Researcher: The target is the sugar O-acetyltransferase of Skermanella stibiiresistens.

Target sequence: MTGPVVIVGAGGHAKVVRDALESAGFVIAGVTERDAAAAARNFPDLPYLGTDEGLADRFAPTAGYLTIGVGGACSTDGRRRLHERFSDQGYRFARVVHRMAYLAAGVQVSEGVQVMAGAVIQPGASVGAYALINTRAVVDHDCFVGAHAHVGPNATLTAAVWVGAGAFVGAGATVLPGRRIGAGALIAAGAVVTRDVPDGLRVAGVPAAPLTPRRG

Starting minibinder: MEEVREAFREDFRELGYEATEEEVEEAFREFARRAGRSPGYVDDPLGRETVRTFAEFYVMRKRQ

Co-folded model of the target and the binder:
């Protein structure tokens, strides 16, 4: 998994992903980005490969791996759609684990995961494909993190927490032992989750409670 | 809950794992215990993906 890697998307998260790739010894073949000015600003020293449309002509699926440089502010949908689209074209995704992350012996991480600097993953934990375990996040013993889930910077999943696929755990949130976070649920930044959260539910606060739906 | 068992059979087949019916039932029971009493992911793509993730780790453990 150390072949050349293209970063898809050249925004702020992509800078963090680049640091993780370099720490782990990856060769970075370039970036894609809709906003060429953003790519030039953020990555003047990496090849700009244009938008992600037609990427196969510039970086064939057999030439190496992709990693997603889009983080998402409060949703995992954007990253998931990108993973699905490029997987349909035959691309594989790098397992990106920052050198300064700690993974306990025997911990297995899946294709396309991103584990950023200072993250800690403890014994018995499972981290599904394309999940993002962000800077200084903690995944304590025996947790399950579903595919595409995002565990935000400095968030803490304590013992035996279950996070369904595509759930978003906001920065600095704490989830108490044994709690279940449903697929696609959103935990707002700084929340303290004391009760199970159903699929798709959005919660915030200390203790976390359902958010009032937006009126539009 | 039969839909979740069928999902495990499909996932194991796609992973190249020839599961016995006992293993399908074991995976289902472990999933239900961990995910709680709401295994109804039949119509939800993310629920279905959660089952797939669990199936992948089940197979990884068996192949060790």
């Amino acid at each position: 998994m150390t072949g050349p890697v293209v970063i898809v998307g050249a925004g702020g998260h992509a800078k963090v992903v680049r640091d993780a790739l370099e720490s782990a010894g990856f060769v970075i073949a370039g970036v894609t980005e809709r906003d060429a000015a953003a790519a030039a600003r953020n990555f003047p020293d990496l090849p700009y490969l244009g938008t992600d449309e037609g990427l196969a002509d510039r970086f064939a699926p057999t030439a190496g791996y992709l990693t997603i440089g889009v983080g998402g502010a409060c949703s995992t949908d954007g990253r998931r759609r990108l993973h699905e689209r490029f997987s349909d074209q035959g691309y594989r995704f790098a397992r990106v684990v920052h050198r300064m992350a700690y993974l306990a012996a025997g911990v297995q991480v899946s294709e396309g995961v991103q584990v950023m600097a200072g993250a800690v993953i403890q014994p018995g934990a499972s981290v599904g494909a394309y999940a993002l375990i962000n800077t200084r996040a903690v995944v304590d013993h025996d947790c399950f993190v579903g595919a595409h889930a995002h565990v935000g910077p400095n968030a803490t999943l304590t013992a035996a927490v279950w996070v369904g696929a595509g759930a978003f755990v906001g920065a600095g949130a704490t989830v108490l032992p044994g709690r279940r976070i449903g697929a696609g649920a959103l935990i707002a930044a700084g929340a303290v989750v004391t009760r199970d959260v159903p699929d798709g539910l959005r919660v915030a606060g200390v203790p976390a409670a359902p958010l009032t739906p937006r009126r539009g | 809950m039969e839909e979740v068992r069928e999902a495990f059979r499909e996932d194991f087949r796609e992973l190249g794992y020839e599961a016995t019916e006992e293993e399908v039932e074991e995976a289902f029971r472990e999933f239900a215990r961990r995910a709680g009493r709401s295994p109804g992911y039949v119509d939800d793509p993310l629920g279905r993906e959660t089952v797939r993730t669990f199936a992948e780790f089940y197979v990884m453990r068996k192949r060790q």

Modeller: All structures and binding effects here are computed, not measured, and may be mistaken.

Researcher: The first mutant combines D44N, T50D and T53S. Binder D44 has no stable contact. T50 rests on target F144 and W162, T53 on F144, and they hydrogen-bond to the target backbone at A165 and A147, respectively. What happens?

Modeller: It is predicted to bind far worse than the start. D50 keeps its hydrogen bond but leaves target F144, S53 loses its bond, and the binder's backbone bonds to target R180 disappear. A carboxylate beside aromatic rings may be costly, though the replacements aren't separated.

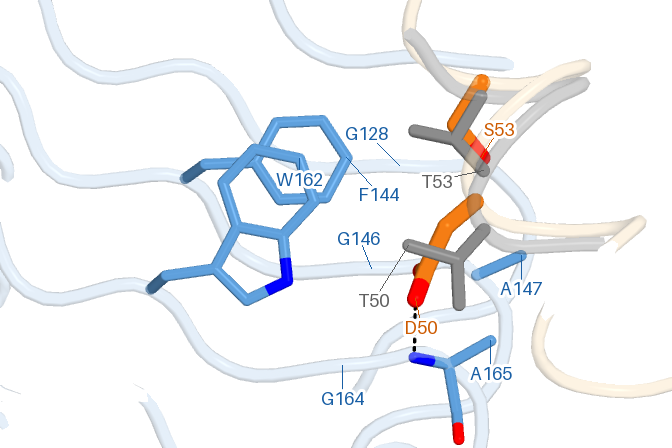
T50D and T53S near target F144, W162 and A165, with old side chains gray, new ones orange and target residues blue. The close-ups each come from a single predicted structure, whose polar contacts are dashed; the text counts only contacts that most of the models share.

Researcher: And T50Y alone, replacing that threonine on target F144, W162 and A165?

Modeller: Computed binding goes down sharply, and the binder has no reliable placement. Tyrosine is probably too large for a spot where threonine both fits and hydrogen-bonds.

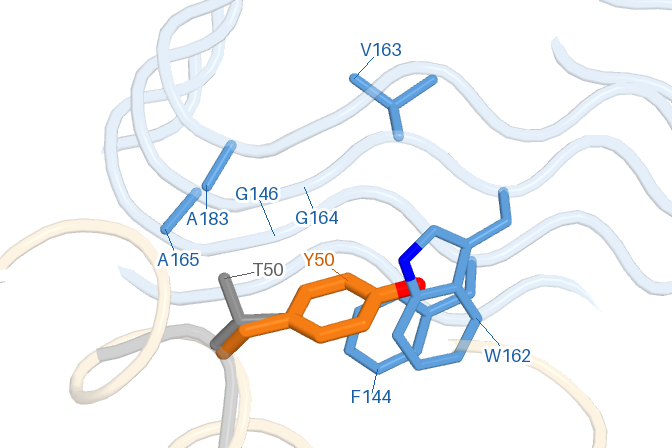
T50Y overlaid on the earlier pose, near target F144, W162 and A165.

Researcher: What about D44G, F57M and M60Q? Binder D44 is free, F57 covers target Q108, S126, V127 and G128, and M60 also meets Q108.

Modeller: A large predicted loss, with no dependable arrangement to inspect. Methionine may cover that loop surface less well than a flat ring, but the other replacements could matter too.

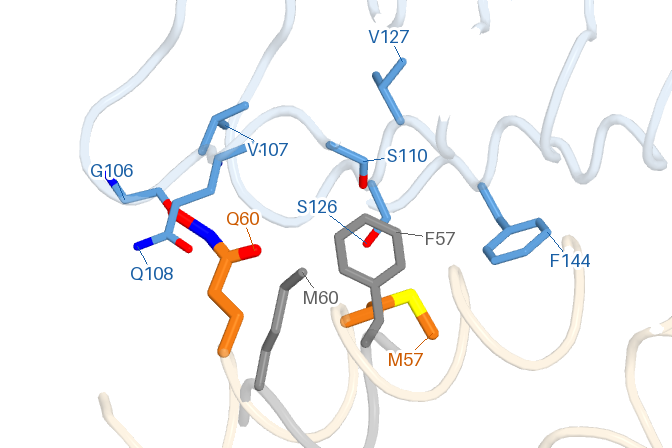
F57M and M60Q near target Q108, S126 and V127.

Researcher: Next come E49M, T53H and M60Q. Binder E49 lies against target A147 and A165, T53 meets target F144 and bonds to A147, and M60 contacts target Q108.

Modeller: The predicted effect is strongly negative. M49 meets target A147 and H148, H53 trades the A147 bond for one to target S126, and Q60 only grazes Q108. Binder R34 also loses its bonds to target D142 and R180, so the bulkier histidine may be shifting the binder.

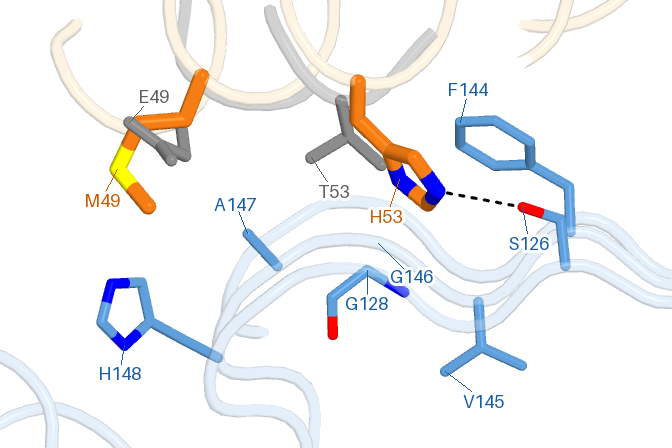
T53H and E49M near target S126, F144, A147 and H148.

Researcher: How do F31Y, G47M and M60T fare? Binder F31 leans on target W162, G47 brushes target A183, and M60 sits against target Q108.

Modeller: They are predicted to diminish binding greatly. The docking becomes uncertain, so contacts can't identify the cause.

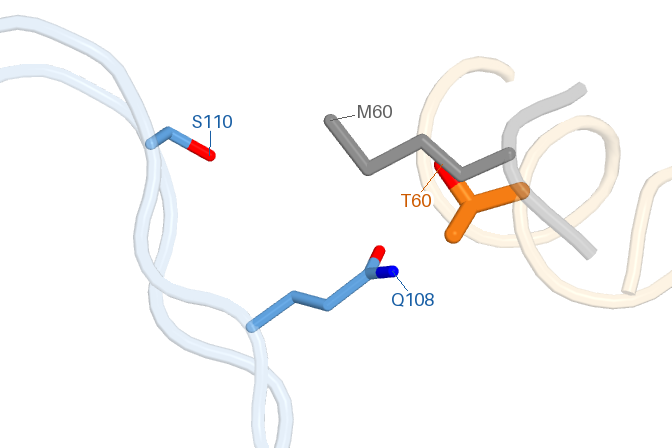
M60T near target Q108 and S110.

Researcher: And L46A, F57Y and M60L? Binder L46 nestles among target R80, A165, G166 and A183. F57 covers the target's S126 loop and shares target Q108 with M60.

Modeller: Computed binding goes far down, without a trustworthy complex. Alanine probably leaves much of leucine's space empty, though its share of the loss is unknown.

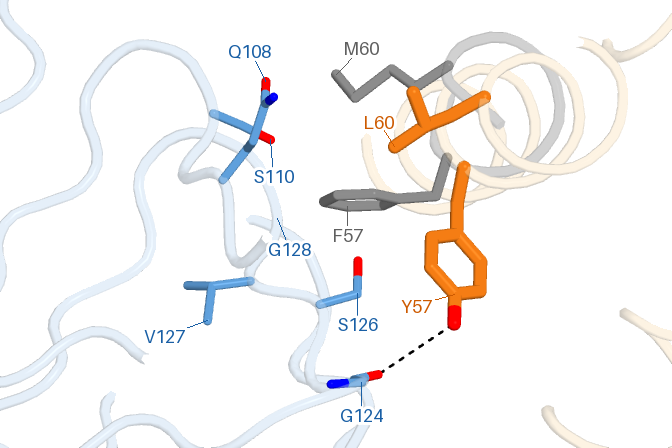
F57Y and M60L near target Q108, S126, V127 and G128.

Researcher: What of D44N, G47A and E49L? Binder D44 has no regular partner, G47 skims target A183, and E49 contacts target A147 and A165.

Modeller: This mutant is predicted to bind better and becomes the running best, carrying all three replacements forward. Their contacts with the target are light: N44 with D199, A47 with A183 and D199, and L49 with R80, H148 and A165. Removing a negative charge near D199, steadying the helix with alanine, or placing leucine by a nonpolar patch could each help.

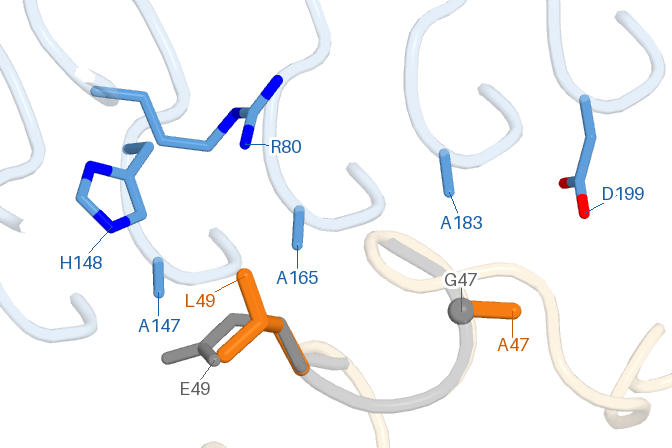
E49L and G47A near target R80, H148, A165, A183 and D199.

Researcher: On that background, what does R37T do? This binder loop arginine has no lasting target contact.

Modeller: It is predicted to boost binding and joins the running best. T37 makes no lasting contact either, but binder L49 now settles against target A147 and A165. The benefit may be indirect, perhaps through the loop's shape.

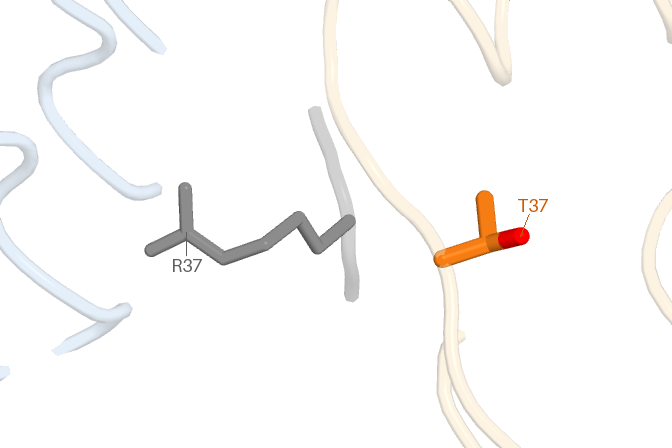
R37T, with the old binder overlaid on the new pose.

Researcher: Now A35F, T50N and F57L. In the running best, A35 touches target W162 and bonds through its backbone to target R180. T50 holds target F144, W162 and A165, and F57 spans target S126 to G128.

Modeller: The predicted loss is large, and no convincing placement emerges. Three contact sites change together, so none can be singled out.

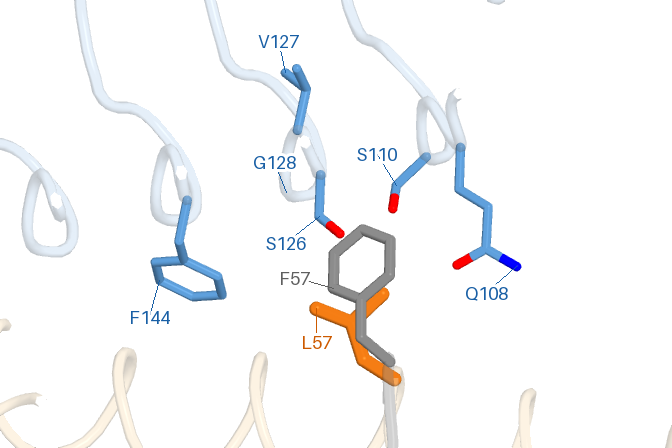
F57L near target S126, V127 and G128.

Researcher: What about R34H, N44Y and L46S? Binder R34 lies on target W162, bonds to the backbone of target D142, and uses its own backbone to bond to target R180. N44 grazes target D199, while L46 contacts target R80 and G166.

Modeller: This is predicted to bind much worse than the running best, with its position unresolved. Histidine lacks arginine's reach and serine lacks leucine's nonpolar bulk, and either might matter.

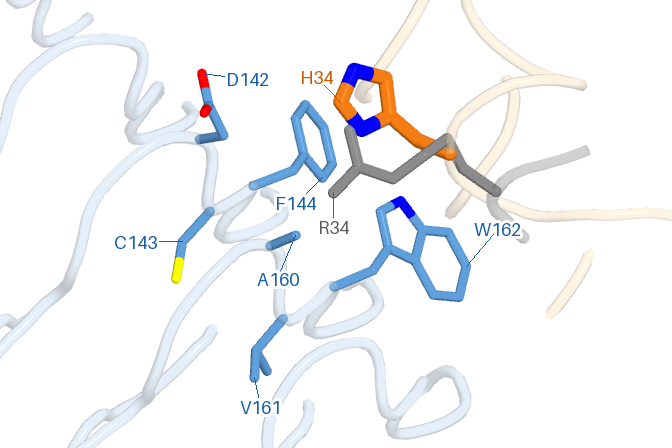
R34H near target D142, F144 and W162.

Researcher: Then R34N, A35V and L46M? Binder R34 and A35 both engage target W162 and R180, R34 also bonds to target D142, and L46 meets target R80 and G166.

Modeller: Computed binding drops steeply, and the new contacts are uncertain. Asparagine may be too short to reach D142, and branched valine suits a helix less than alanine does.

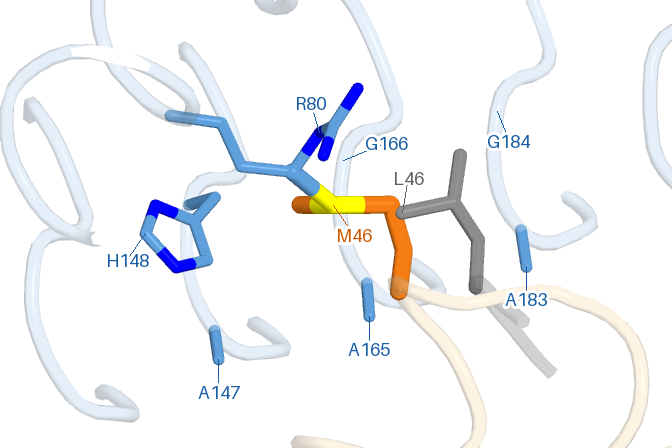
L46M near target R80, G166 and A183.

Researcher: And A35P by itself, at the alanine beside target W162 and R180?

Modeller: Its predicted effect is very negative. P35 gives up both contacts and only brushes target D196, while binder R34 loses its bond to target D142. Proline lacks an amide hydrogen and probably distorts this part of the binder's second helix.

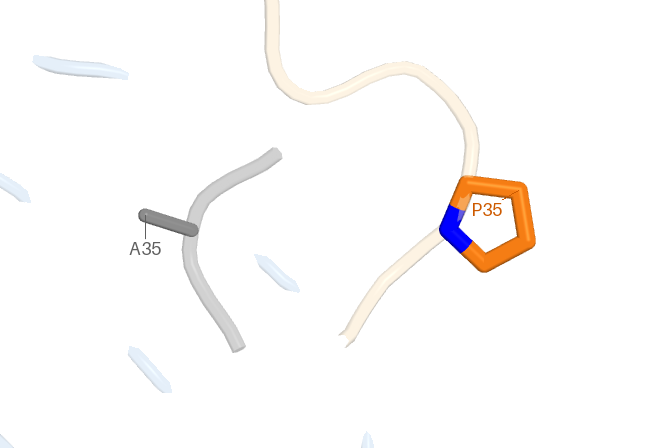
A35P, with the old binder overlaid on the new pose.

Researcher: Consider A35F, F54A and Q64R. Binder A35 adjoins target W162 and R180, F54 presses on target F144 and W162, and Q64 just reaches target Q108.

Modeller: They bring a large predicted loss. F35 contacts target F144, W162, G164 and R180, but A54 keeps only F144, and R64 has no steady partner. Binder F31, R34 and L49 lose their respective holds on target W162, D142 and A147. A ring added at 35 apparently can't make up for one removed at 54, and may displace its neighbours.

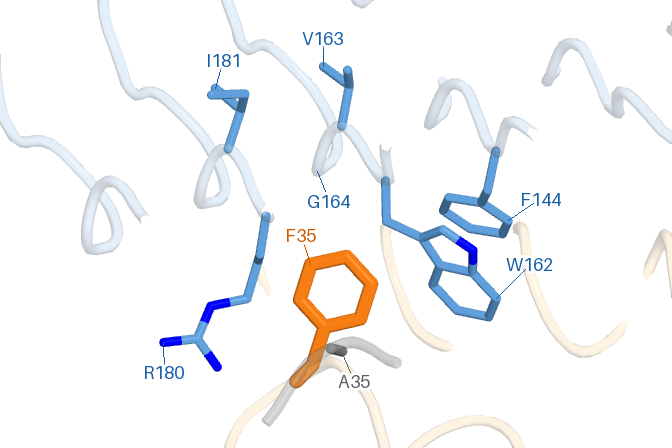
A35F near target F144, W162, G164 and R180.

Researcher: How about F31A, N44V and F54V? Both binder rings touch target W162, F54 also meets target F144, and N44 skims target D199.

Modeller: The mutant is predicted to bind far worse and has no well-defined docking. Shrinking both rings plausibly strips away much of the packing around W162.

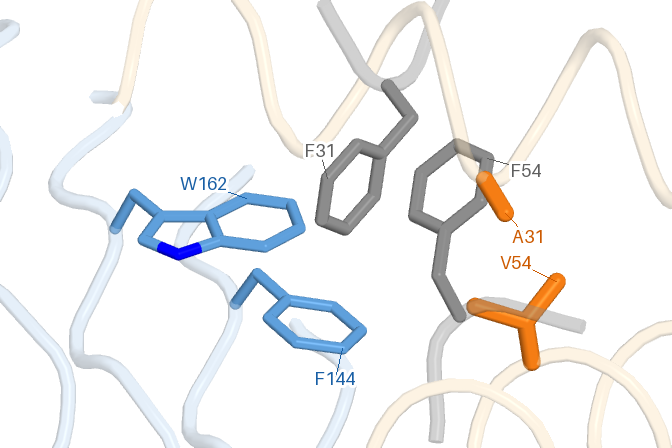
F54V and F31A near target F144 and W162.

Researcher: And A47M, F54W and Q64I? Binder A47 lightly touches target A183 and D199, F54 sits on target F144 and W162, and Q64 grazes target Q108.

Modeller: Computed binding goes down substantially. M47 rests on D199, W54 keeps both aromatic partners, and I64 makes no stable contact. However, binder R34 loses its bond to target R180, and T53 loses target G146 and its bond to A147. The larger side chains may push the helices out of position.

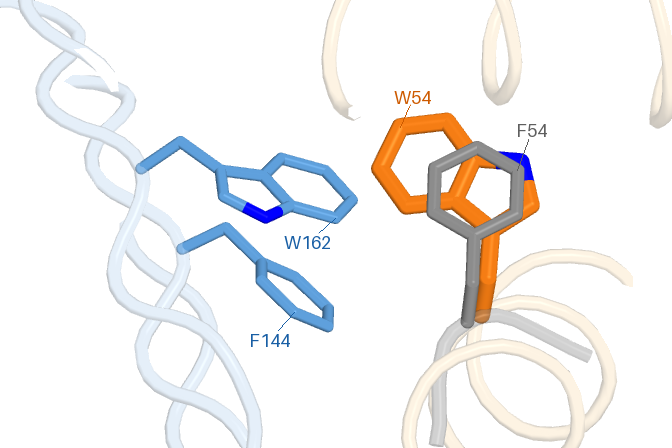
F54W near target F144 and W162.

Researcher: What follows from R34D, N44G and L46M? Binder R34 engages target D142, W162 and R180, N44 brushes target D199, and L46 lies against target R80 and G166.

Modeller: They are predicted to diminish binding severely, leaving no credible pose. Aspartate puts a short, negative side chain near acidic D142, which may contribute.

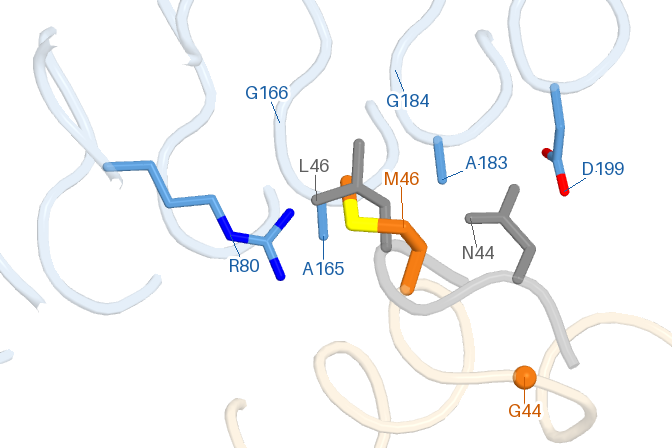
L46M and N44G near target R80, G166 and D199.

Researcher: What about E30R, P45E and F57P? Binder E30 and P45 have no consistent target contacts, while F57 covers target S126, V127 and G128.

Modeller: The predicted effect is strongly negative, and the binder's placement is unclear. Proline at 57 removes the ring and probably disrupts the third helix, though it isn't tested alone.

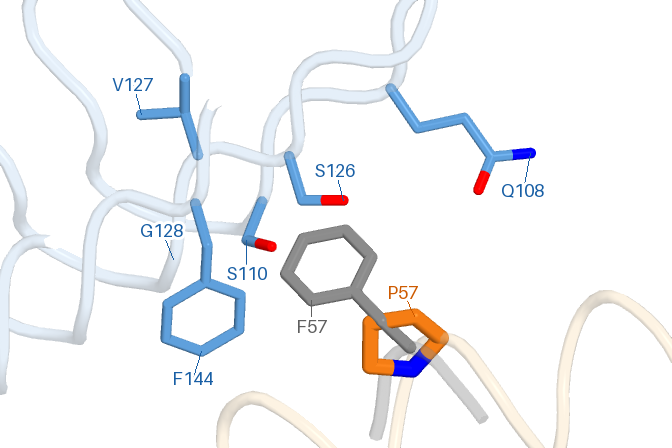
F57P overlaid on the earlier pose, near target S126, V127 and G128.

Researcher: Which design is best overall?

Modeller: The one carrying R37T, D44N, G47A and E49L. It is predicted to bind far better than the start, with a confidently modelled interface.

Final sequence: MEEVREAFREDFRELGYEATEEEVEEAFREFARRAGTSPGYVDNPLARLTVRTFAEFYVMRKRQ

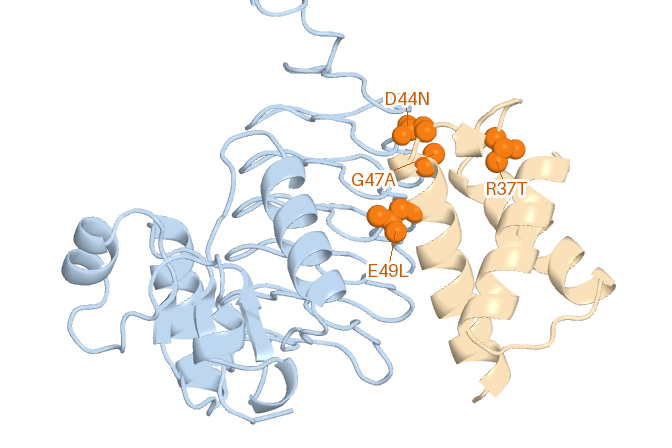
The final complex, with the target pale blue, the binder pale orange and side chains that differ from the start as orange spheres.

Researcher: So what does this target want from a binder?

Modeller: The predictions favor nonpolar packing around target F144 and W162, supplied by binder F31 and F54 with a small alanine at 35. Hydrogen bonds frame this patch. A long arginine at binder 34 reaches the target backbone at D142, compact threonines at 50 and 53 reach it at A165 and A147, and the binder backbone from 33 to 35 engages target R180. On the flanks, binder L46 and L49 offer aliphatic packing, and F57 lays a ring over target S126 to G128.

The predicted gains leave that core intact and come from modest changes around it: threonine at binder 37, and asparagine at 44, alanine at 47 and leucine at 49 as a group. The clearest things to avoid are tyrosine at 50 and proline at 35. Shortening R34 or resizing the core rings also looks unfavorable, although that evidence comes only from combined replacements.